# Changes to an antibody Fv directed at a MoaD/ThiS family protein

The target is a MoaD/ThiS family protein from the Terrabacteria group.

Target sequence: MTSIELRLPSMLASAAGGSTRIRVTGETARQALDDAFARHPLLRTHLLDEEGHVREHVHLFLNEDDIRERLAAELHEGDQLVVLQQMSGGRS

Starting Fv, with heavy (H:) and light (L:) chains each numbered sequentially: VH: QVQLVQSGAELKKPGSSVKVSCKASGYTRKNPEINWVKQAPGQGLEWIGRIFRPVGHVHYNQDFKDKATLTVDKSTNTAYMELSSLRSEDTAVYYCARQKSSYFIDWGQGTLVTVSS VL: DIQMTQSPSTLSASVGDRVTITCKASENVYDFLSWYQQKPGKAPKLLIYGSDRLATGVPSRFSGSGSGTDFTLTISSLQPDDFATYYCGQDSNDSMTFGQGTKVEVK

Structure prediction before any mutation:
Amino acid sequence: MTSIELRLPSMLASAAGGSTRIRVTGETARQALDDAFARHPLLRTHLLDEEGHVREHVHLFLNEDDIRERLAAELHEGDQLVVLQQMSGGRS
Amino acid sequence: QVQLVQSGAELKKPGSSVKVSCKASGYTRKNPEINWVKQAPGQGLEWIGRIFRPVGHVHYNQDFKDKATLTVDKSTNTAYMELSSLRSEDTAVYYCARQKSSYFIDWGQGTLVTVSS
Amino acid sequence: DIQMTQSPSTLSASVGDRVTITCKASENVYDFLSWYQQKPGKAPKLLIYGSDRLATGVPSRFSGSGSGTDFTLTISSLQPDDFATYYCGQDSNDSMTFGQGTKVEVK
Repeated sequence: MTSIELRLPSMLASAAGGSTRIRVTGETARQALDDAFARHPLLRTHLLDEEGHVREHVHLFLNEDDIRERLAAELHEGDQLVVLQQMSGGRS
Repeated sequence: QVQLVQSGAELKKPGSSVKVSCKASGYTRKNPEINWVKQAPGQGLEWIGRIFRPVGHVHYNQDFKDKATLTVDKSTNTAYMELSSLRSEDTAVYYCARQKSSYFIDWGQGTLVTVSS
Repeated sequence: DIQMTQSPSTLSASVGDRVTITCKASENVYDFLSWYQQKPGKAPKLLIYGSDRLATGVPSRFSGSGSGTDFTLTISSLQPDDFATYYCGQDSNDSMTFGQGTKVEVK
């Protein structure tokens, strides 16, 4: 089991207990996300659809890698999961 | 250890633009974000924005959204900041810094941009 | 925006003194608070992260404490190399903000 940081956009902080950074634990990215969802069920609704896929407007990165199709990706010490939402406000 | 090497000092006229580079060496895949910070003469630190290098996603300080443009060239592992419509208050040392979690773990050595008529 | 207020703005001290610098956030920033040291003509250098964790290579005379809104940087016995300007910074909200700085100068 590996403990890593899950980083969220500020607009999702209320769904995660008020913080944009939470510690999550798992052997895979899916397990770590499930750890977060067990504590913050509304976060699951924002990130995953009813079928358990990452929503179209959500990007999920393990370090530099987009893993929306690879939630089984193995976690290692020092990794981070980063959630970005697809919206135009982050560019100029 | 990651080293960030910035381009050299710039002397610019009002109304022009400048592009500052920040090249990373000793790169690690685990912390892909680069931040930019302004320090005007005798002043403190002011965050400009950060770029998530894998896709070029940028989050700007609202005060800089019409002044700065952040980009990255992944092939050369180089981040750029362009400042437009330069004015005297843009005179400052500009730093790039690598994000880790909630803090800036590595800093470039700074680039002095001087805007004078 | 979360505002960070440092105290004092300037501090005169002698080698061997215990130095305390405070940083106050306008909102809860949890423990997402860092401290940086900057010497004239140089880039800032990370000292403390996570409010109380010492960065690699930083002497053990530096320590941090606090959580929420009130944070402290302490230098237990000031050394000649410690005369510098110190900044706190927070990134609890995707928007890094720094305190205005505290200059520690020779008495």

Every structure and binding effect described here is predicted by computation, not measured.

(1) The predicted effect on binding of changing H:arginine 29 to asparagine is negligible. Asparagine still rests against target Glu64 but gives up the salt bridges to Glu64 and Asp65, which therefore appear dispensable. The starting design remains the running best.

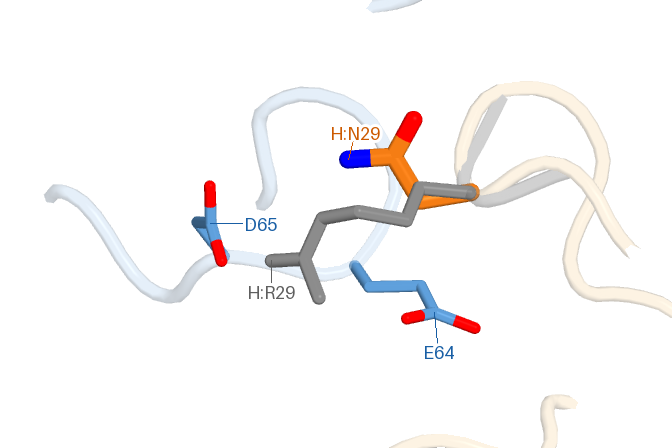
H:arginine 29 (gray) to asparagine (orange), with target Glu64 and Asp65 (blue). The close-ups each come from a single predicted structure, whose polar contacts are dashed; the discussion ignores those that don't recur across predictions.

(2) Changing H:phenylalanine 104 to leucine reinforces the modelled interaction. Neither side chain touches the target consistently, so the benefit is probably indirect. Elsewhere, the L:Asn93 backbone gains a hydrogen bond to target Ser10. This mutant becomes the running best.

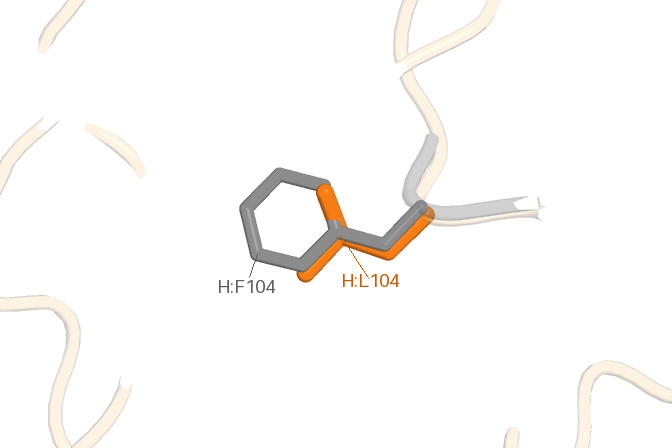
H:phenylalanine 104 to leucine, with no target residue near enough to draw.

(3) It would seem that H:glutamate 33 to aspartate leaves predicted affinity lower. Both acids form a salt bridge with target Arg7, so the contacts do not explain why the shorter one fares worse. The change is dropped.

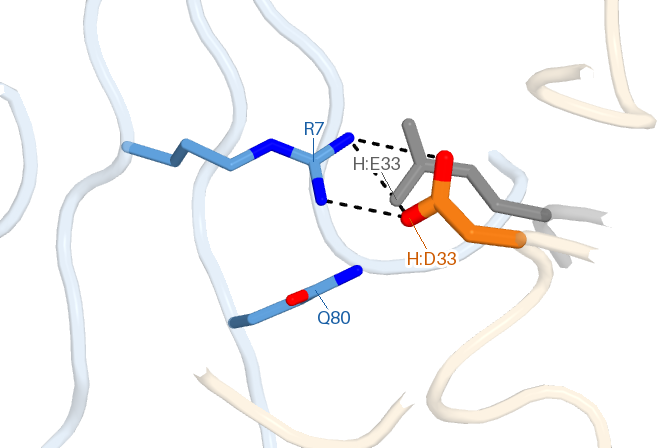
H:glutamate 33 to aspartate, with target Arg7 and Gln80.

(4) After H:phenylalanine 52 to leucine, H:proline 54 to leucine, L:serine 92 to phenylalanine and L:aspartate 94 to tyrosine, predicted binding is sharply reduced. Previously, H:Phe52 lay against hydrophobic target Phe61, Val82 and Leu84, and the L:Ser92 backbone bonded to target Thr20. The mutant cannot be placed reliably and is discarded, with no single change identifiable as the cause.

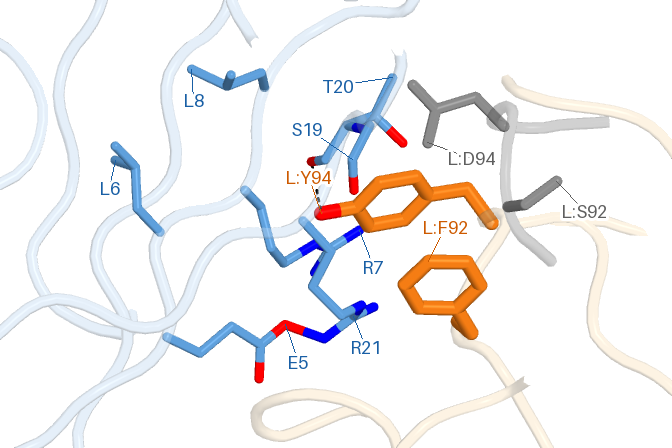
L:aspartate 94 to tyrosine and L:serine 92 to phenylalanine, with target residues including Arg7 and Thr20.

(5) Introducing H:arginine 29 to phenylalanine, H:glutamate 33 to serine, H:valine 55 to proline and L:serine 51 to alanine greatly decreases computed affinity. The changes remove an acid paired with target Arg7 and a valine touching target Phe61 and Met87. Either loss could matter, but no dependable complex emerges, and none of the changes is kept.

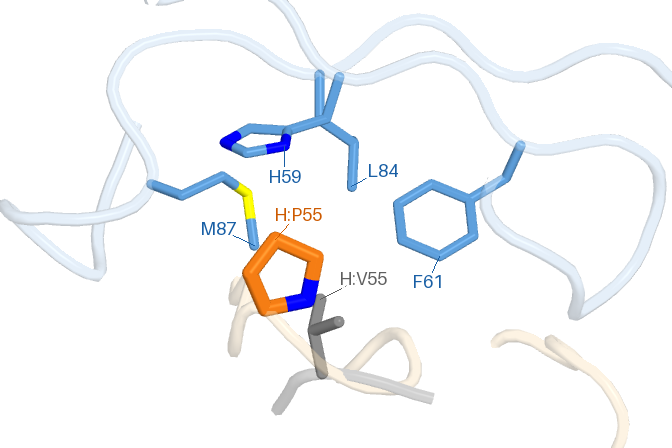
H:valine 55 to proline, overlaid on the earlier pose, with target His59, Phe61, Leu84 and Met87.

(6) The expected effect of H:serine 102 to isoleucine on binding is strongly unfavorable. Both residues touch target Arg21, and L:Asp94 gains a salt bridge to it. However, backbone hydrogen bonds from H:Ser101 to Arg21 and from L:Asn93 to target Ser10 disappear. The branched side chain may crowd this polar region, and serine stays.

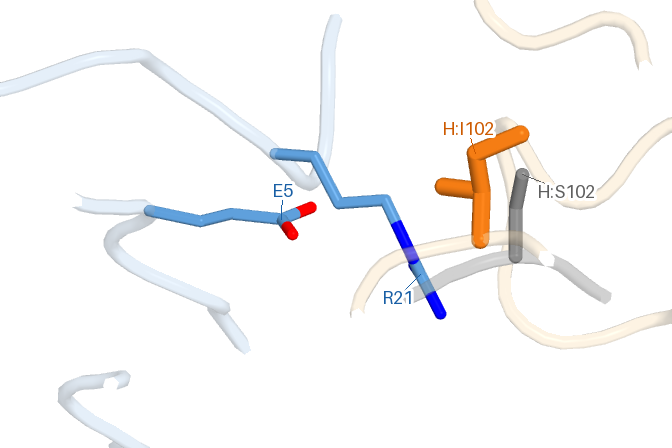
H:serine 102 to isoleucine, with target Glu5 and Arg21.

(7) Changing H:glutamine 99 to glutamate undermines the predicted interaction. Glutamine only grazes target Arg7 and Arg21, whereas glutamate forms salt bridges with both. Other contacts appear too, including an L:Asp31 bridge to target Arg23, while L:Asn93 loses its bond to target Ser10. These contacts do not readily explain the decline, and the mutant is set aside.

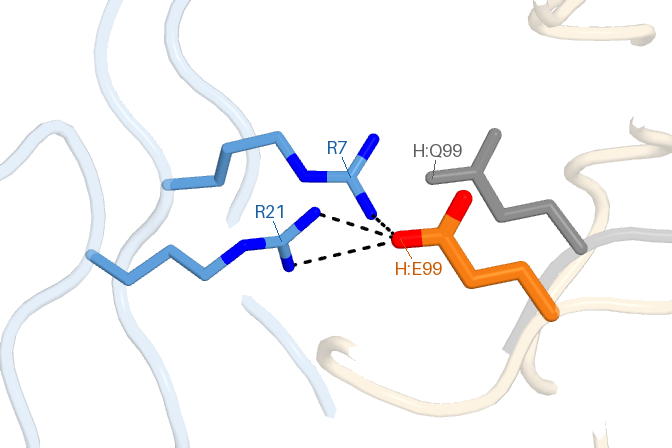
H:glutamine 99 to glutamate, with target Arg7 and Arg21.

(8) It appears that L:phenylalanine 32 to aspartate leaves computed affinity about where it was. A salt bridge replaces the ring's packing against target Arg21, and H:Arg50 no longer sits near that like charge. The gains and losses may balance, and phenylalanine is retained.

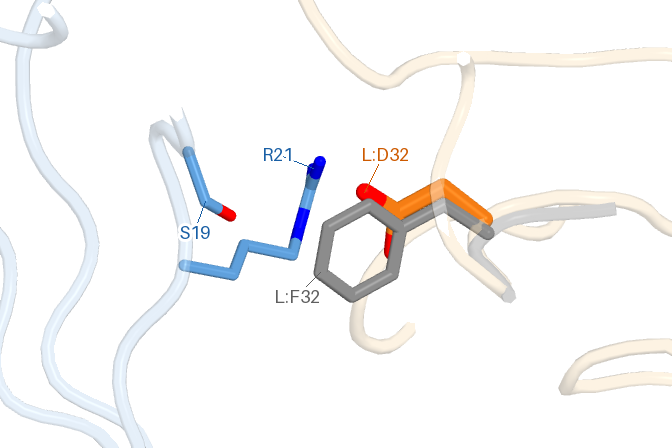
L:phenylalanine 32 to aspartate, with target Ser19 and Arg21.

(9) After H:arginine 29 to tyrosine, modelled binding is essentially unchanged. Tyrosine keeps the contact with target Glu64 and also reaches Asn63, again suggesting a tolerant position. The running best stands.

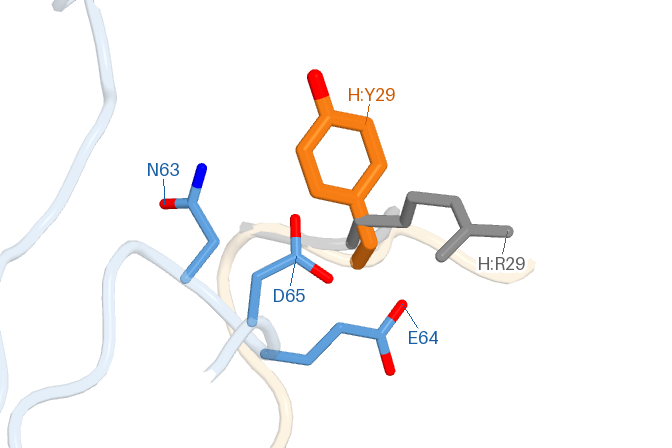
H:arginine 29 to tyrosine, with target Asn63, Glu64 and Asp65.

(10) Introducing H:asparagine 31 to glycine, H:glutamate 33 to aspartate, H:glutamine 99 to glutamate and L:aspartate 91 to asparagine increases predicted affinity. H:Gly31 makes no lasting contact, H:Asp33 keeps the bridge to target Arg7, and H:Glu99 pairs with target Arg7 and Arg21 despite lying near target Glu5. L:Asn91 trades a salt bridge with Arg21 for a hydrogen bond. The changes at H:33 and H:99 each hurt alone, so context matters; perhaps removing one acid near Arg21 accommodates another. All four enter the running best.

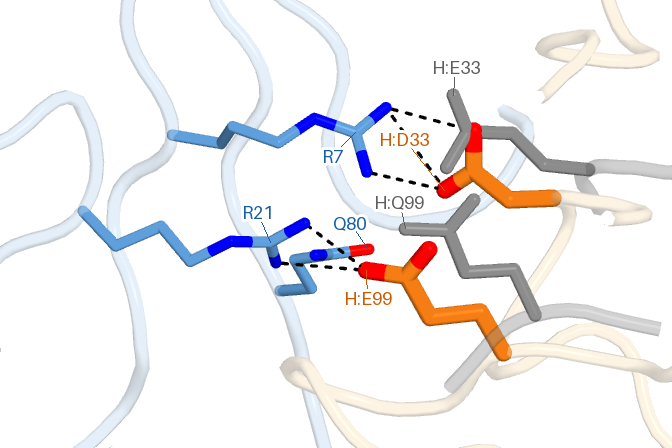
H:glutamine 99 to glutamate and H:glutamate 33 to aspartate, with target Arg7, Arg21 and Gln80.

(11) The computed effect of H:valine 58 to serine on binding is roughly neutral. Neither residue holds a contact with the target. Elsewhere, the L:Asn93 backbone gains a bond to target Thr20 while H:Lys30 leaves target Asn63. Valine stays.

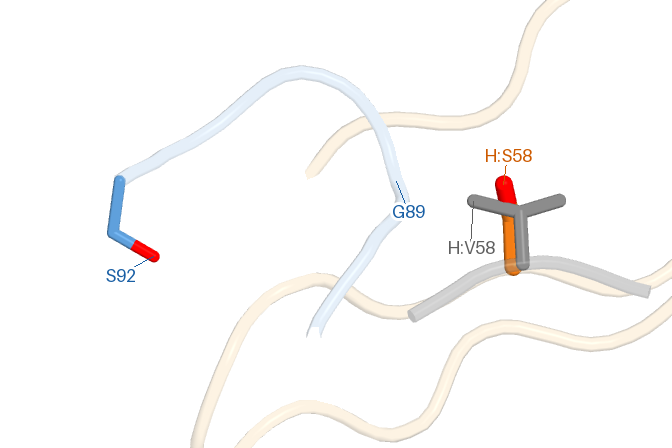
H:valine 58 to serine, with target Gly89 and Ser92.

(12) With H:arginine 50 to tyrosine, H:histidine 57 to leucine, H:glutamate 99 to tryptophan and L:phenylalanine 32 to arginine, the modelled interaction is severely undermined. No trustworthy arrangement results, and the mutant is rejected. Losing the H:Glu99 salt bridges and adding positive charge beside target Arg21 and Arg23 are plausible causes, though neither is isolated.

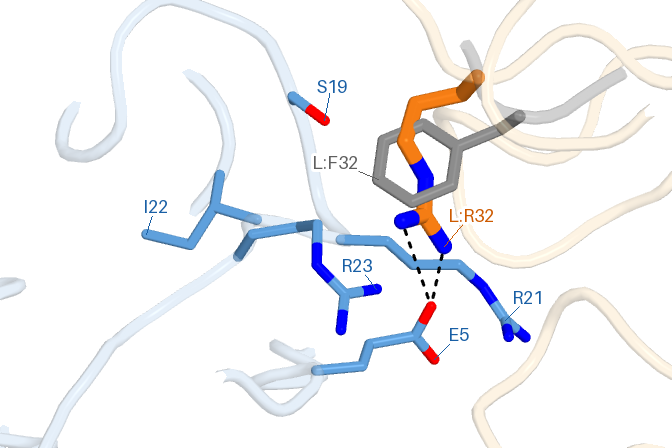
L:phenylalanine 32 to arginine, with target residues including Arg21 and Arg23.

(13) It would seem that H:phenylalanine 52 to leucine leaves expected affinity far lower. This change alone makes the binder's placement uncertain. Leucine is hydrophobic too, but presumably cannot cover target Phe61, Val82 and Leu84 as the broad, flat ring does. Phenylalanine is kept.

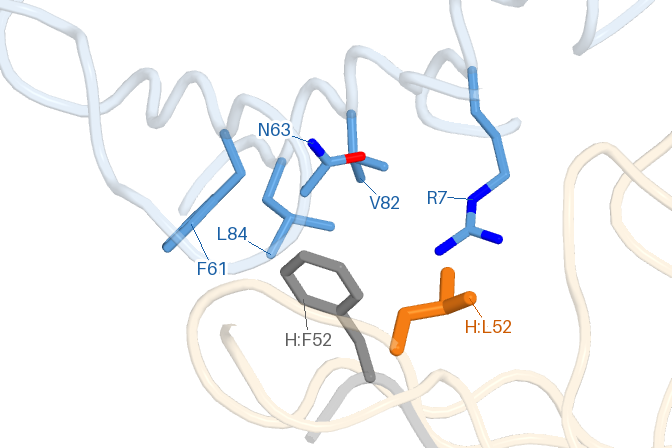
H:phenylalanine 52 to leucine, overlaid on the earlier pose, with target residues including Phe61, Val82 and Leu84.

(14) After L:tyrosine 30 to glycine, predicted binding is about the same. Packing against target Ser19 vanishes, as does the L:Ser92 bond to target Thr20. A new hydrogen bond from the H:Ser102 backbone to target Glu5 may compensate. The change is not carried forward.

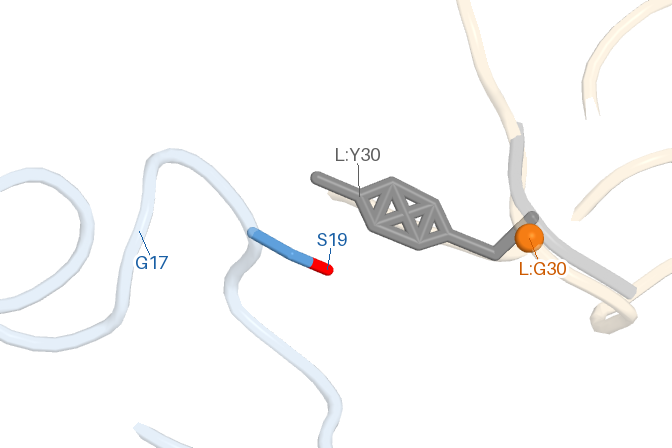
L:tyrosine 30 to glycine, with target Gly17 and Ser19.

(15) Changing H:phenylalanine 52 to tyrosine decreases modelled affinity. The ring still covers target Phe61, Val82 and Leu84, and tyrosine adds a hydrogen bond to the target Asn63 backbone. Packing is lost elsewhere, including that of H:Pro54 against Phe61 and H:Arg50 against target Arg7, suggesting that fitting the hydroxyl disturbs its neighbors. The running best is retained.

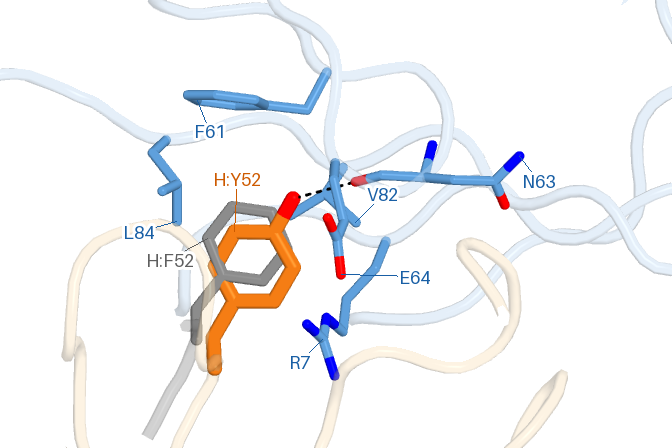
H:phenylalanine 52 to tyrosine, with target residues including Phe61, Asn63, Val82 and Leu84.

(16) The predicted effect of L:serine 95 to proline on binding is favorable. Neither residue engages the target steadily, but L:Asn91 now packs against target Arg21, L:Ser92 hydrogen-bonds to target Ser19, and L:Asn93 bonds to the target Gly18 backbone. Some heavy-chain packing is lost. Proline restricts backbone motion and may hold this loop in a suitable shape. The mutant becomes the running best.

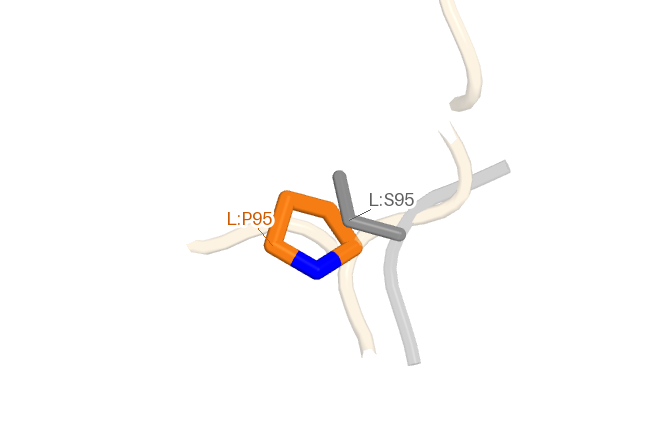
L:serine 95 to proline, with no target residue near enough to draw.

(17) Changing L:phenylalanine 32 to glutamine weakens the computed interaction. The ring now spans target Arg21, Ile22 and Arg23, whereas glutamine touches only Arg21, and the L:Asp31 bridge to Arg23 breaks. Unlike the aspartate tolerated in an earlier background, glutamine offers no charge that might offset the lost packing. The change is dropped.

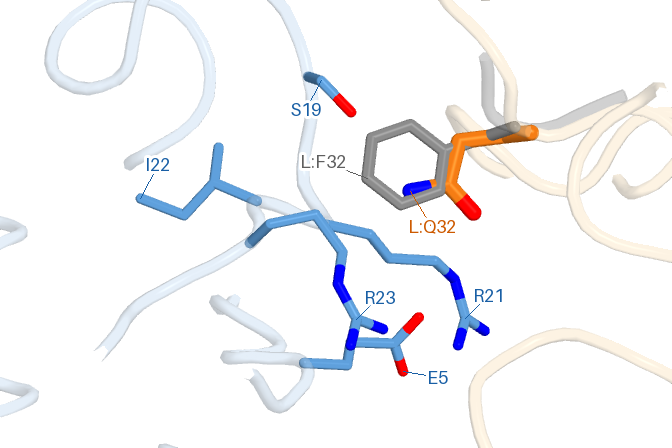
L:phenylalanine 32 to glutamine, with target residues including Arg21, Ile22 and Arg23.

(18) Together, H:arginine 29 to methionine, H:proline 32 to lysine, H:serine 102 to arginine and L:glycine 50 to leucine appear to leave predicted affinity much lower. The complex cannot be modelled with confidence, and the mutant is discarded. In the running best, H:Ser102 bonds to target Glu5 beside target Arg21, where a bulky cation may fit poorly, although the other changes could also contribute.

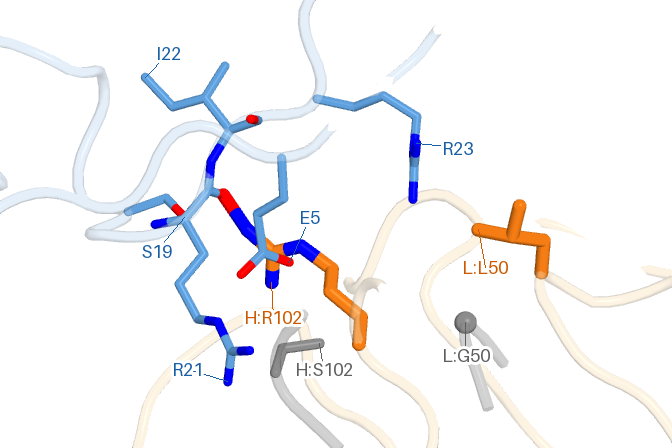
H:serine 102 to arginine and L:glycine 50 to leucine, with target residues including Glu5, Arg21 and Arg23.

The overall best is mutant 16, predicted to bind far better than the starting design. It carries H:Gly31, H:Asp33, H:Glu99, H:Leu104, L:Asn91 and L:Pro95.

Final sequence: VH: QVQLVQSGAELKKPGSSVKVSCKASGYTRKGPDINWVKQAPGQGLEWIGRIFRPVGHVHYNQDFKDKATLTVDKSTNTAYMELSSLRSEDTAVYYCAREKSSYLIDWGQGTLVTVSS VL: DIQMTQSPSTLSASVGDRVTITCKASENVYDFLSWYQQKPGKAPKLLIYGSDRLATGVPSRFSGSGSGTDFTLTISSLQPDDFATYYCGQNSNDPMTFGQGTKVEVK

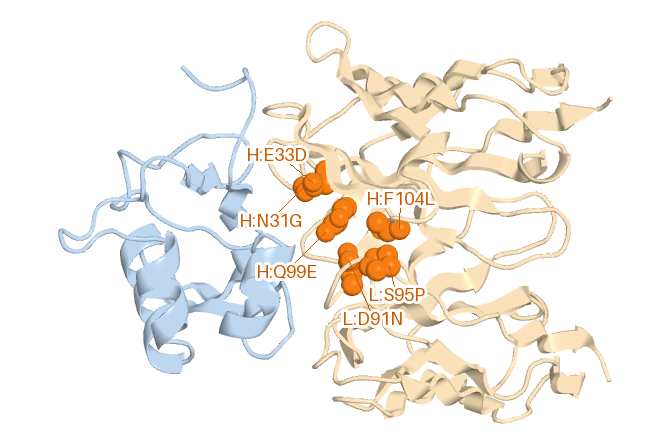
The final complex, with the target pale blue, the binder pale orange and the changed side chains as orange spheres.

The predictions favor a binder that covers the target's hydrophobic patch and complements its exposed arginines. The patch of Phe61, Val82 and Leu84 prefers phenylalanine at H:52, flanked by H:Val55 and H:His57. Target Arg7 and Arg21 are met by the acids H:Asp33 and H:Glu99, which are favored only in the combination with H:Gly31 and L:Asn91. Small, polar H:Ser102 suits the space beside target Glu5 and Arg21, and aromatic L:Phe32 suits the target strand from Arg21 to Arg23. H:Leu104 and L:Pro95 appear to help indirectly, while H:29, H:58 and L:30 tolerate the single changes tried.

The predictions disfavor leucine or tyrosine at H:52, bulk at H:102 and glutamine at L:32. They also caution against judging a change by its added salt bridges or hydrogen bonds alone.